Engineer: A lone tyrosine marks this site on bacterial small ribosomal subunit protein uS5, on a strand beside a helix. How should I read the results for the 67-residue minibinder facing it?

The target is: MPRDRKRQNDSDLQERVVYIHRVSKTVKGGRRMSLLALVVVGDGKGNVGIGTGKSAEVPLAIQKAVDDAKKNMFKVPVTEHGSIPHAVEGHFGAGRVLIKPAFEGTGVIAGGPVRPLFELAGINNVLSKSLGTDNALNIIKAAAEGLKSLSSPEDSAERRGLTVSEMFSGKEA

The starting binder is: DEFEREFEARIESVETEEEAQGAYEYLRDQYERGLVSRQDFLFLFAQLAIKYGDDDLQRALLAFARQ

Co-folded model of the target and the binder:
Amino acid sequence: MPRDRKRQNDSDLQERVVYIHRVSKTVKGGRRMSLLALVVVGDGKGNVGIGTGKSAEVPLAIQKAVDDAKKNMFKVPVTEHGSIPHAVEGHFGAGRVLIKPAFEGTGVIAGGPVRPLFELAGINNVLSKSLGTDNALNIIKAAAEGLKSLSSPEDSAERRGLTVSEMFSGKEA
Amino acid sequence: DEFEREFEARIESVETEEEAQGAYEYLRDQYERGLVSRQDFLFLFAQLAIKYGDDDLQRALLAFARQ
């Protein structure tokens, strides 16, 4: 069997620039132009991160955002059918994003800003809708917060066991 | 400037791979002719790659920016 040459060095981690915007600042002596970039990184296997970077130059803003995203990766409990275990609503600033499970074959039904987040996490079947601001940065951060809050079956069992043990033993003594 | 606004409007109308490739080739030609600065080229290239969402355009953007 020939080796898959698409593997490269960092093989499983993909990067997508999702947002770049010019910003200006009023400082002593005039205006200063900067760029704000947002990048999503992910391995398509549940590990995903988002990050931002600010610089006067496009390449540096992007690289800072990549580095920031790699520092802020988290695990999503993606189901065997490429969806999520249950519905959630994510919140960040004025951003509110509803994220719902979908059947295999549905695809990613989401607005542009959040689609790369789901895809790079390995979520292939999901329904999502922005309910608040149209600010892409807040929308993506809200969606990420929603994904971070998802419970796996193991997490649910652990919570129940802890609760029962705590009520039974801790309060009777 | 006027070129940036016109190209951004073109980006917003991109819906197919052929349209995205054509927009990229036009932008690159303008850059190679010295009519668009490197920073403006990279900014507009990034806008195109974001709009269309093509993995190949995203990889090309990152590769070009590292030069």

Analyst: All structures and effects on binding here are computed predictions, with none measured at the bench. The binder meets the site mainly through helices 3 and 4. Each mutant is compared with the current lead, initially the starting design.

Engineer: Binder Leu42, in helix 3, rests against target Val58 and Pro59. What does L42K do?

Analyst: The predicted effect is strongly negative. Lysine reaches the same residues, but probably pays for bringing a charge to a nonpolar patch. Binder Gln39 also stops leaning on target Glu57.

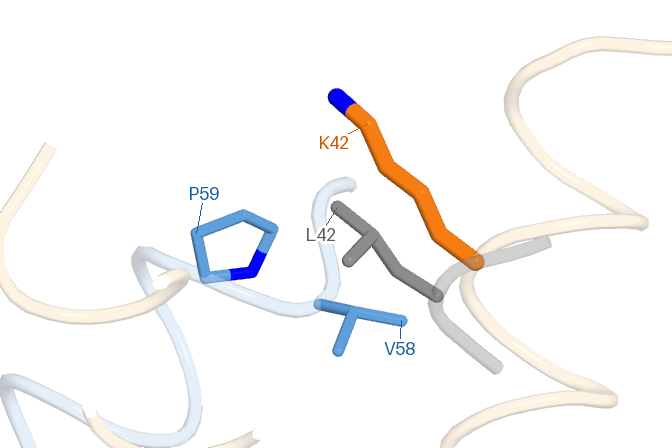
L42K beside target Val58 and Pro59, with the old side chain gray, the new one orange and target residues blue. These views use one predicted model apiece and draw its polar contacts as dashes; the description keeps to bonds found in a majority of the models.

Engineer: What about E6Q in helix 1, where the glutamate has no steady target contact?

Analyst: It comes out neutral in the prediction. Glutamine also stays clear of the target.

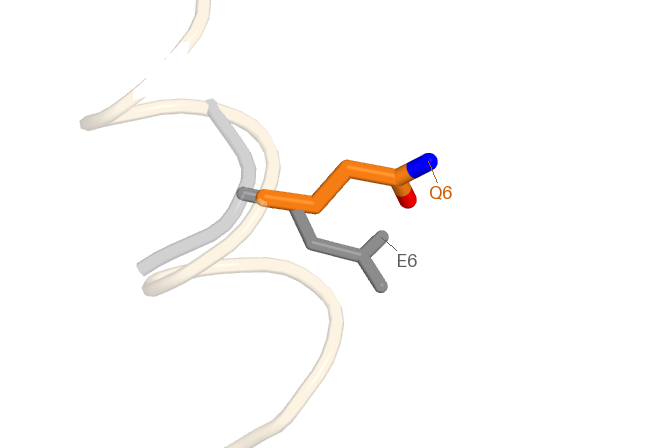
E6Q, with no target residue close enough to draw.

Engineer: Binder Leu62, in helix 4, only grazes target Glu15, Val17 and Ile62. How does L62F fare?

Analyst: The predicted effect is positive, and this mutant becomes the current lead. The ring settles against target Glu15, Arg16, Val17, Ile62 and Val66. It likely fills space between strand and helix that leucine leaves open.

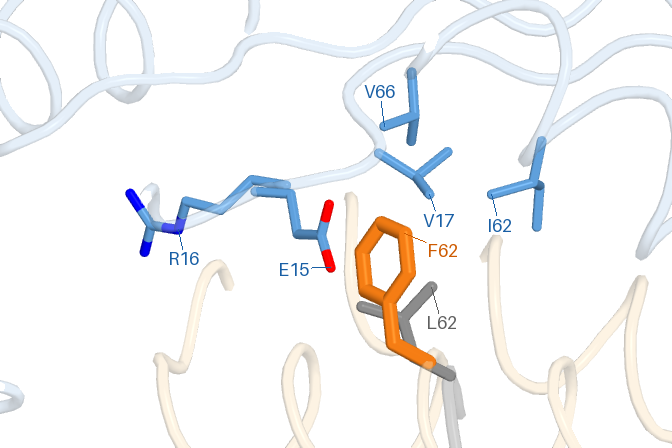
L62F with target Glu15, Arg16, Val17, Ile62 and Val66.

Engineer: And L42V, at the leucine lying against target Val58 and Pro59?

Analyst: That has a negative predicted effect. Valine keeps those partners, and binder Gln47 and Ile50 gain packing with target Ile20. The shorter side chain may cover its patch less snugly.

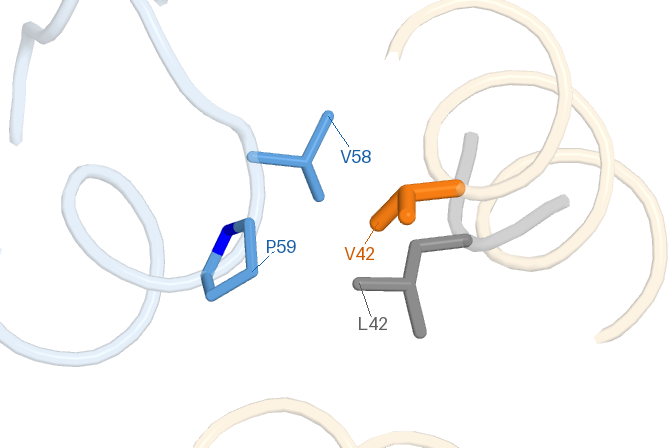
L42V with target Val58 and Pro59.

Engineer: Binder Glu4, in helix 1, forms a salt bridge with target Arg22. What happens with E4Q?

Analyst: The prediction is essentially unchanged. Glutamine hydrogen-bonds to the same arginine, which may compensate for the lost charge pair.

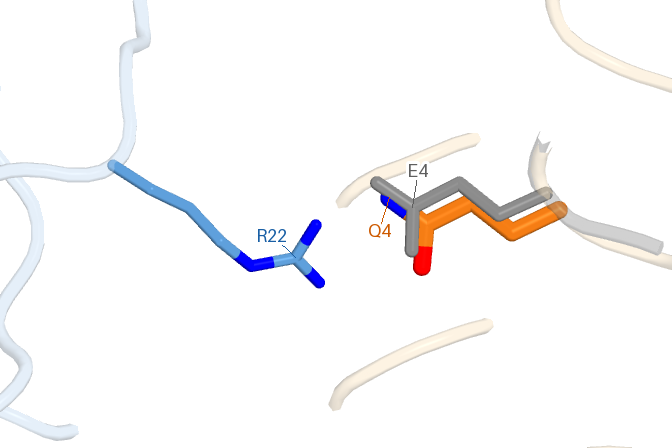
E4Q with target Arg22.

Engineer: Binder Gln58, in helix 4, lies along target Arg16 and hydrogen-bonds to the backbone of target Val17. What about Q58A?

Analyst: A large negative effect is predicted. Alanine merely brushes target Glu15 and Arg16, and binder Gln47 loses its hydrogen bond to the backbone of target Ile20. The likely cost is that a methyl group supplies neither glutamine's reach nor its bond to the strand.

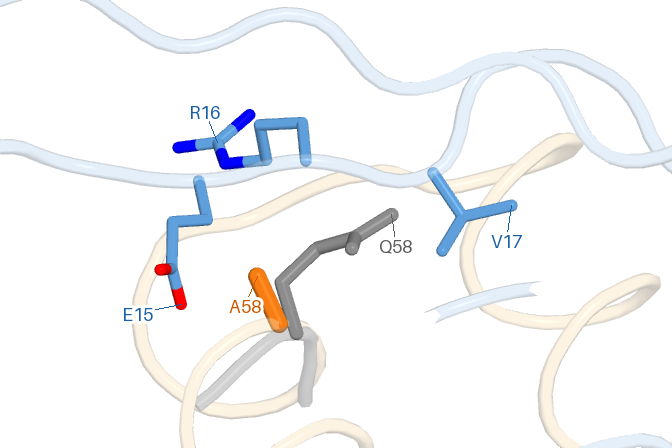
Q58A with target Glu15, Arg16 and Val17.

Engineer: Binder Ile50, in helix 3, touches target Val17, Val18 and Tyr19. What does I50V give?

Analyst: A neutral predicted effect. Valine keeps those contacts. Binder Gln47 again loses its backbone bond while binder Ala46 meets target Ile20, so that bond appears dispensable here.

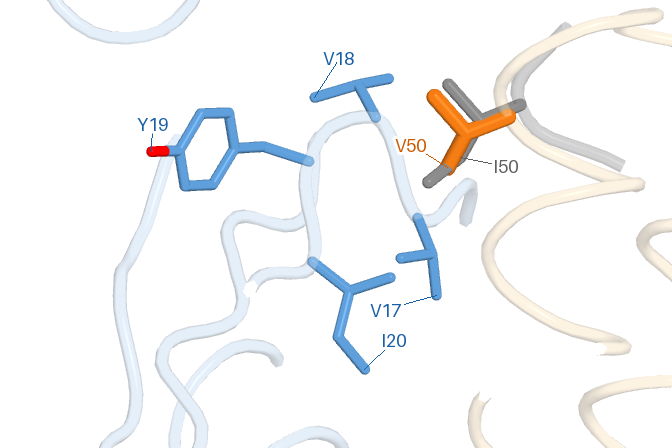
I50V with target Val17, Val18, Tyr19 and Ile20.

Engineer: Binder Asp40, in helix 3, also pairs with target Arg22. How does D40Q compare?

Analyst: It is predicted to be level with the current lead. Glutamine makes no lasting target contact, suggesting that this salt bridge adds little.

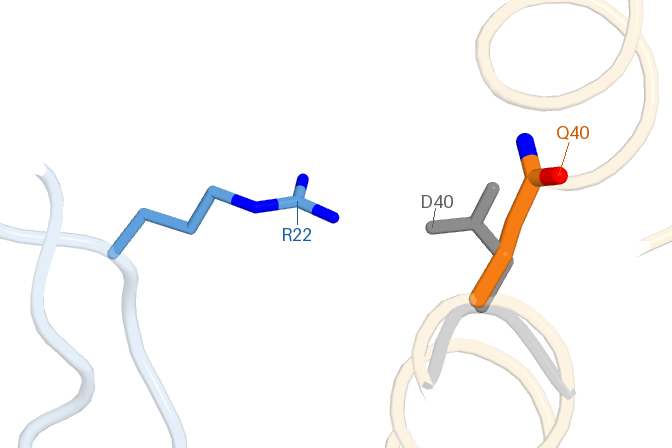
D40Q with target Arg22.

Engineer: What of I50F, at the isoleucine spanning target Val17 through Tyr19?

Analyst: The predicted effect is sharply negative. The ring keeps target Val18 but trades Val17 and Tyr19 for Gly112 and Pro113, and binder Gln47 loses its backbone bond. Phenylalanine is probably too bulky to sit along the strand as isoleucine and valine do.

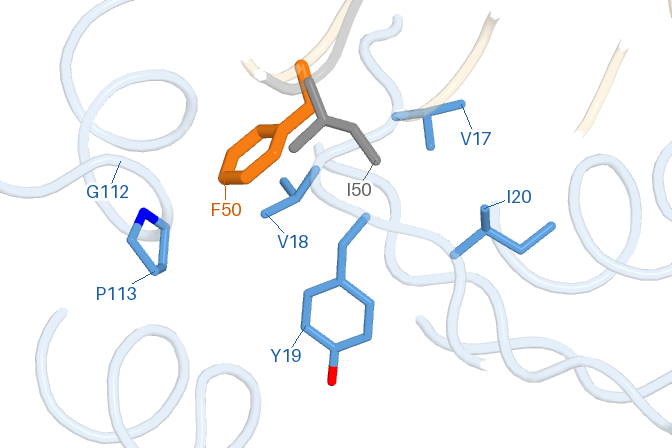
I50F with target Val17 through Ile20, Gly112 and Pro113.

Engineer: Binder Gln21, in helix 2, just skims target Met1. Does Q21I matter?

Analyst: Its predicted effect is negligible. Isoleucine finds no steady partner on the target.

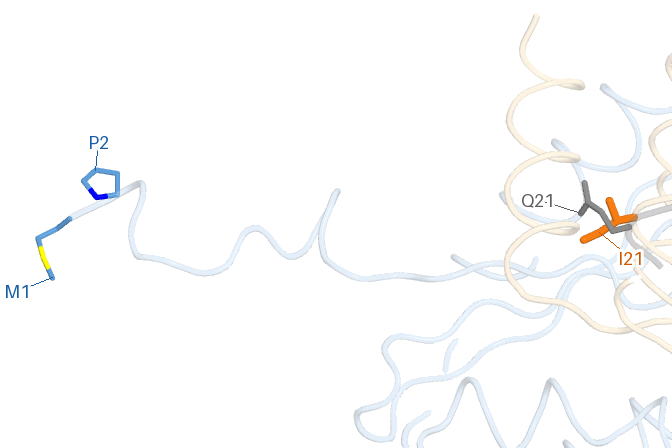
Q21I with target Met1 and Pro2.

Engineer: Binder Phe45, in helix 3, has no consistent target contact. What does F45L do?

Analyst: A positive effect is predicted, so F45L joins L62F in the current lead. Leucine has no consistent target contact either, though binder Leu61 now reaches target Ile62. The binder's helices may settle differently, but the contacts do not establish the cause.

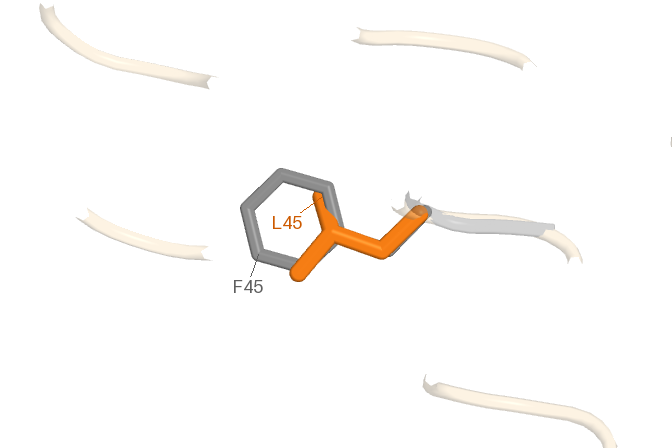
F45L, with no target residue near enough to show.

Engineer: Binder Ala65, in helix 4, sits against target Pro59. And A65V?

Analyst: The predicted effect is neutral, so alanine stays. Valine touches target Ile62 as well as Pro59, but the added contact brings no evident benefit.

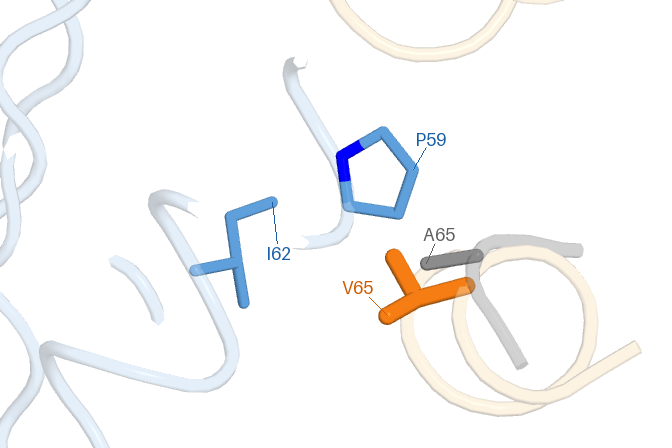
A65V with target Pro59 and Ile62.

Engineer: E32R reverses a charge in helix 2, at a position without steady target contact. What follows?

Analyst: No appreciable change is predicted. Arginine does not engage the target either.

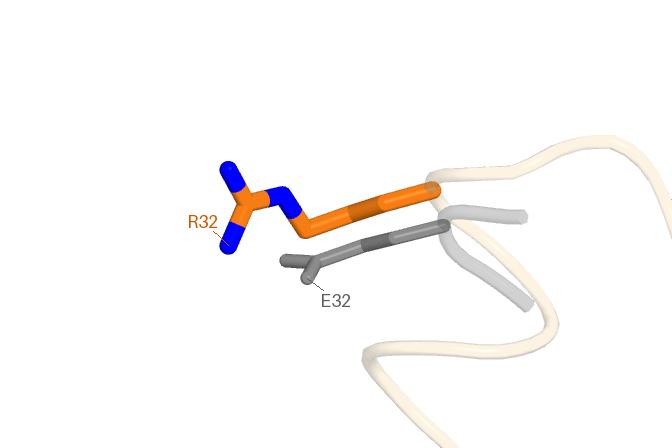
E32R, with no target residue within drawing range.

Engineer: How about E8Q, at a helix 1 glutamate with no regular target partner?

Analyst: The prediction is again neutral. Glutamine remains off the interface, where the charge presumably matters little.

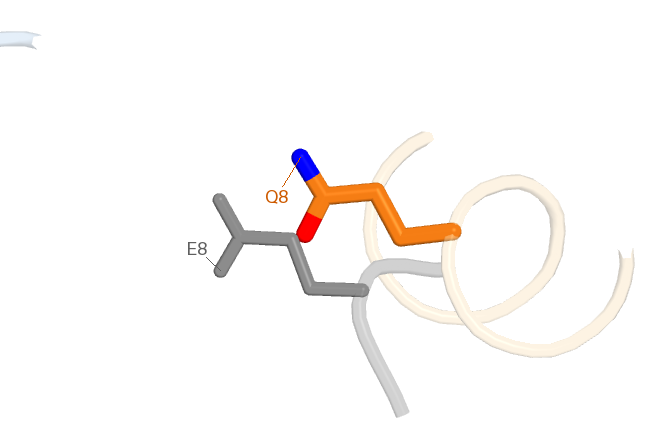
E8Q, with no target residue nearby to draw.

Engineer: D40E lengthens the aspartate that pairs with target Arg22. What is the result?

Analyst: The predicted effect is neither positive nor negative. Glutamate keeps the charge but loses the salt bridge, further suggesting that this pairing is optional.

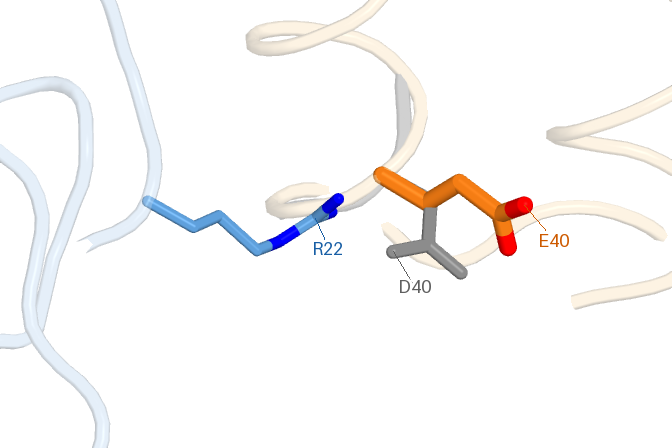
D40E with target Arg22.

Engineer: What does Q58D do, given the glutamine's contacts with target Arg16 and the Val17 backbone?

Analyst: Its predicted effect is negative. Aspartate stays against target Arg16 and forms a salt bridge with it, but the backbone bond disappears. The charge pair seems only a partial substitute.

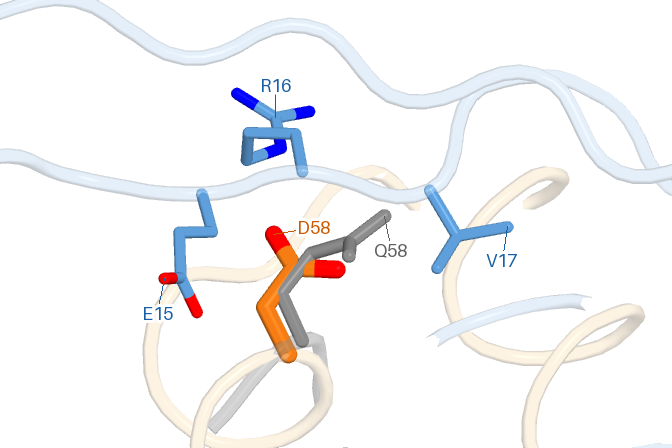
Q58D with target Glu15, Arg16 and Val17.

Engineer: And Q58Y, at that same glutamine beside target Arg16 and Val17?

Analyst: Strongly negative, by the prediction. Tyrosine touches both and even keeps a bond to the Val17 backbone. However, binder Phe62 loses target Arg16 and Val66, and binder Arg66 loses its salt bridge to target Glu15. The ring probably crowds its neighbours.

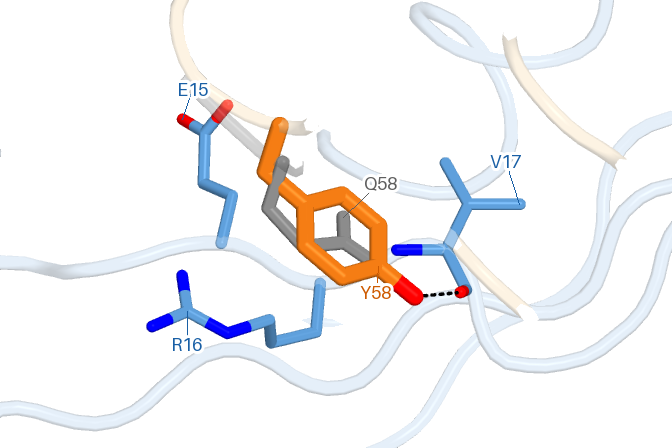
Q58Y with target Glu15, Arg16 and Val17.

Engineer: Binder Phe62 contacts target Glu15 through Val17, Ile62 and Val66. How does F62H fare?

Analyst: The effect is predicted to be negative. Histidine touches target Glu15 and hydrogen-bonds to its backbone, but gives up the other contacts, and binder Arg66 loses its salt bridge. A smaller, polar ring likely suits this largely hydrophobic spot less well.

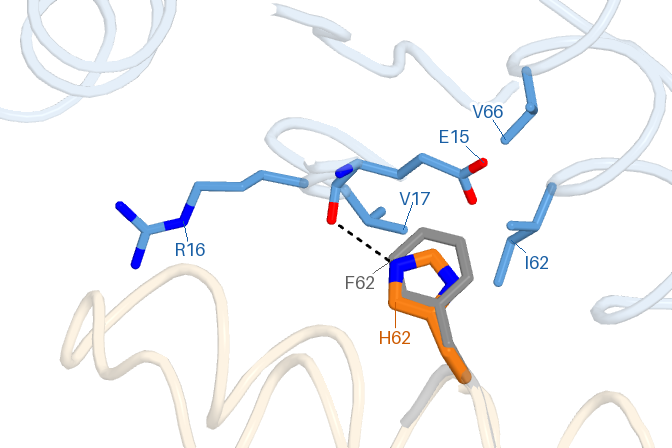
F62H with target Glu15, Arg16, Val17, Ile62 and Val66.

Engineer: What about Q58W, replacing the glutamine that meets target Arg16 and the Val17 backbone?

Analyst: The predicted effect is large and negative. Tryptophan lies against target Val17 and Ile62 without the backbone bond, and the binder shifts. New contacts form, but binder Gln39 leaves target Glu57 and Val58, and binder Leu42 leaves target Pro59. The indole seems too large for the original arrangement.

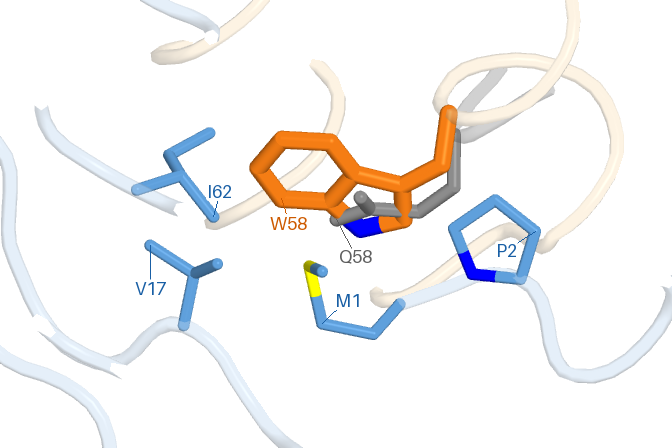
Q58W, with the old binder laid onto the new pose, and target Met1, Pro2, Val17 and Ile62.

Engineer: Which design comes out best overall?

Analyst: L62F/F45L, whose predicted effect relative to the start is strongly positive, with a confidently modelled interface.

Its sequence is: DEFEREFEARIESVETEEEAQGAYEYLRDQYERGLVSRQDFLFLLAQLAIKYGDDDLQRALFAFARQ

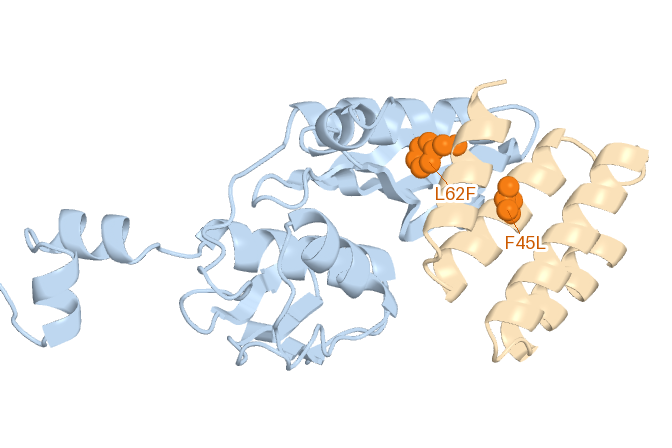
The final complex, with the target pale blue, the binder pale orange and the L62F/F45L side chains as orange spheres.

Engineer: So what does this target want from a binder?

Analyst: The predictions favor well-fitted nonpolar side chains along the target's strand and helix. On the binder, that means phenylalanine at 62, reaching target Val17, Ile62 and Val66; leucine at 42, over target Val58 and Pro59; and isoleucine or valine at 50, along target Val17 through Tyr19. They also favor glutamine at binder position 58, which bonds to the strand's backbone without apparent crowding, and leucine over phenylalanine at 45, away from direct contact.

The salt bridges to target Arg22 each appear dispensable, although losing both together is untested. The replacements to avoid, as modelled, are lysine or valine at binder position 42, a bulky ring at 50, histidine at 62, and either a shorter side chain or a large aromatic one at 58.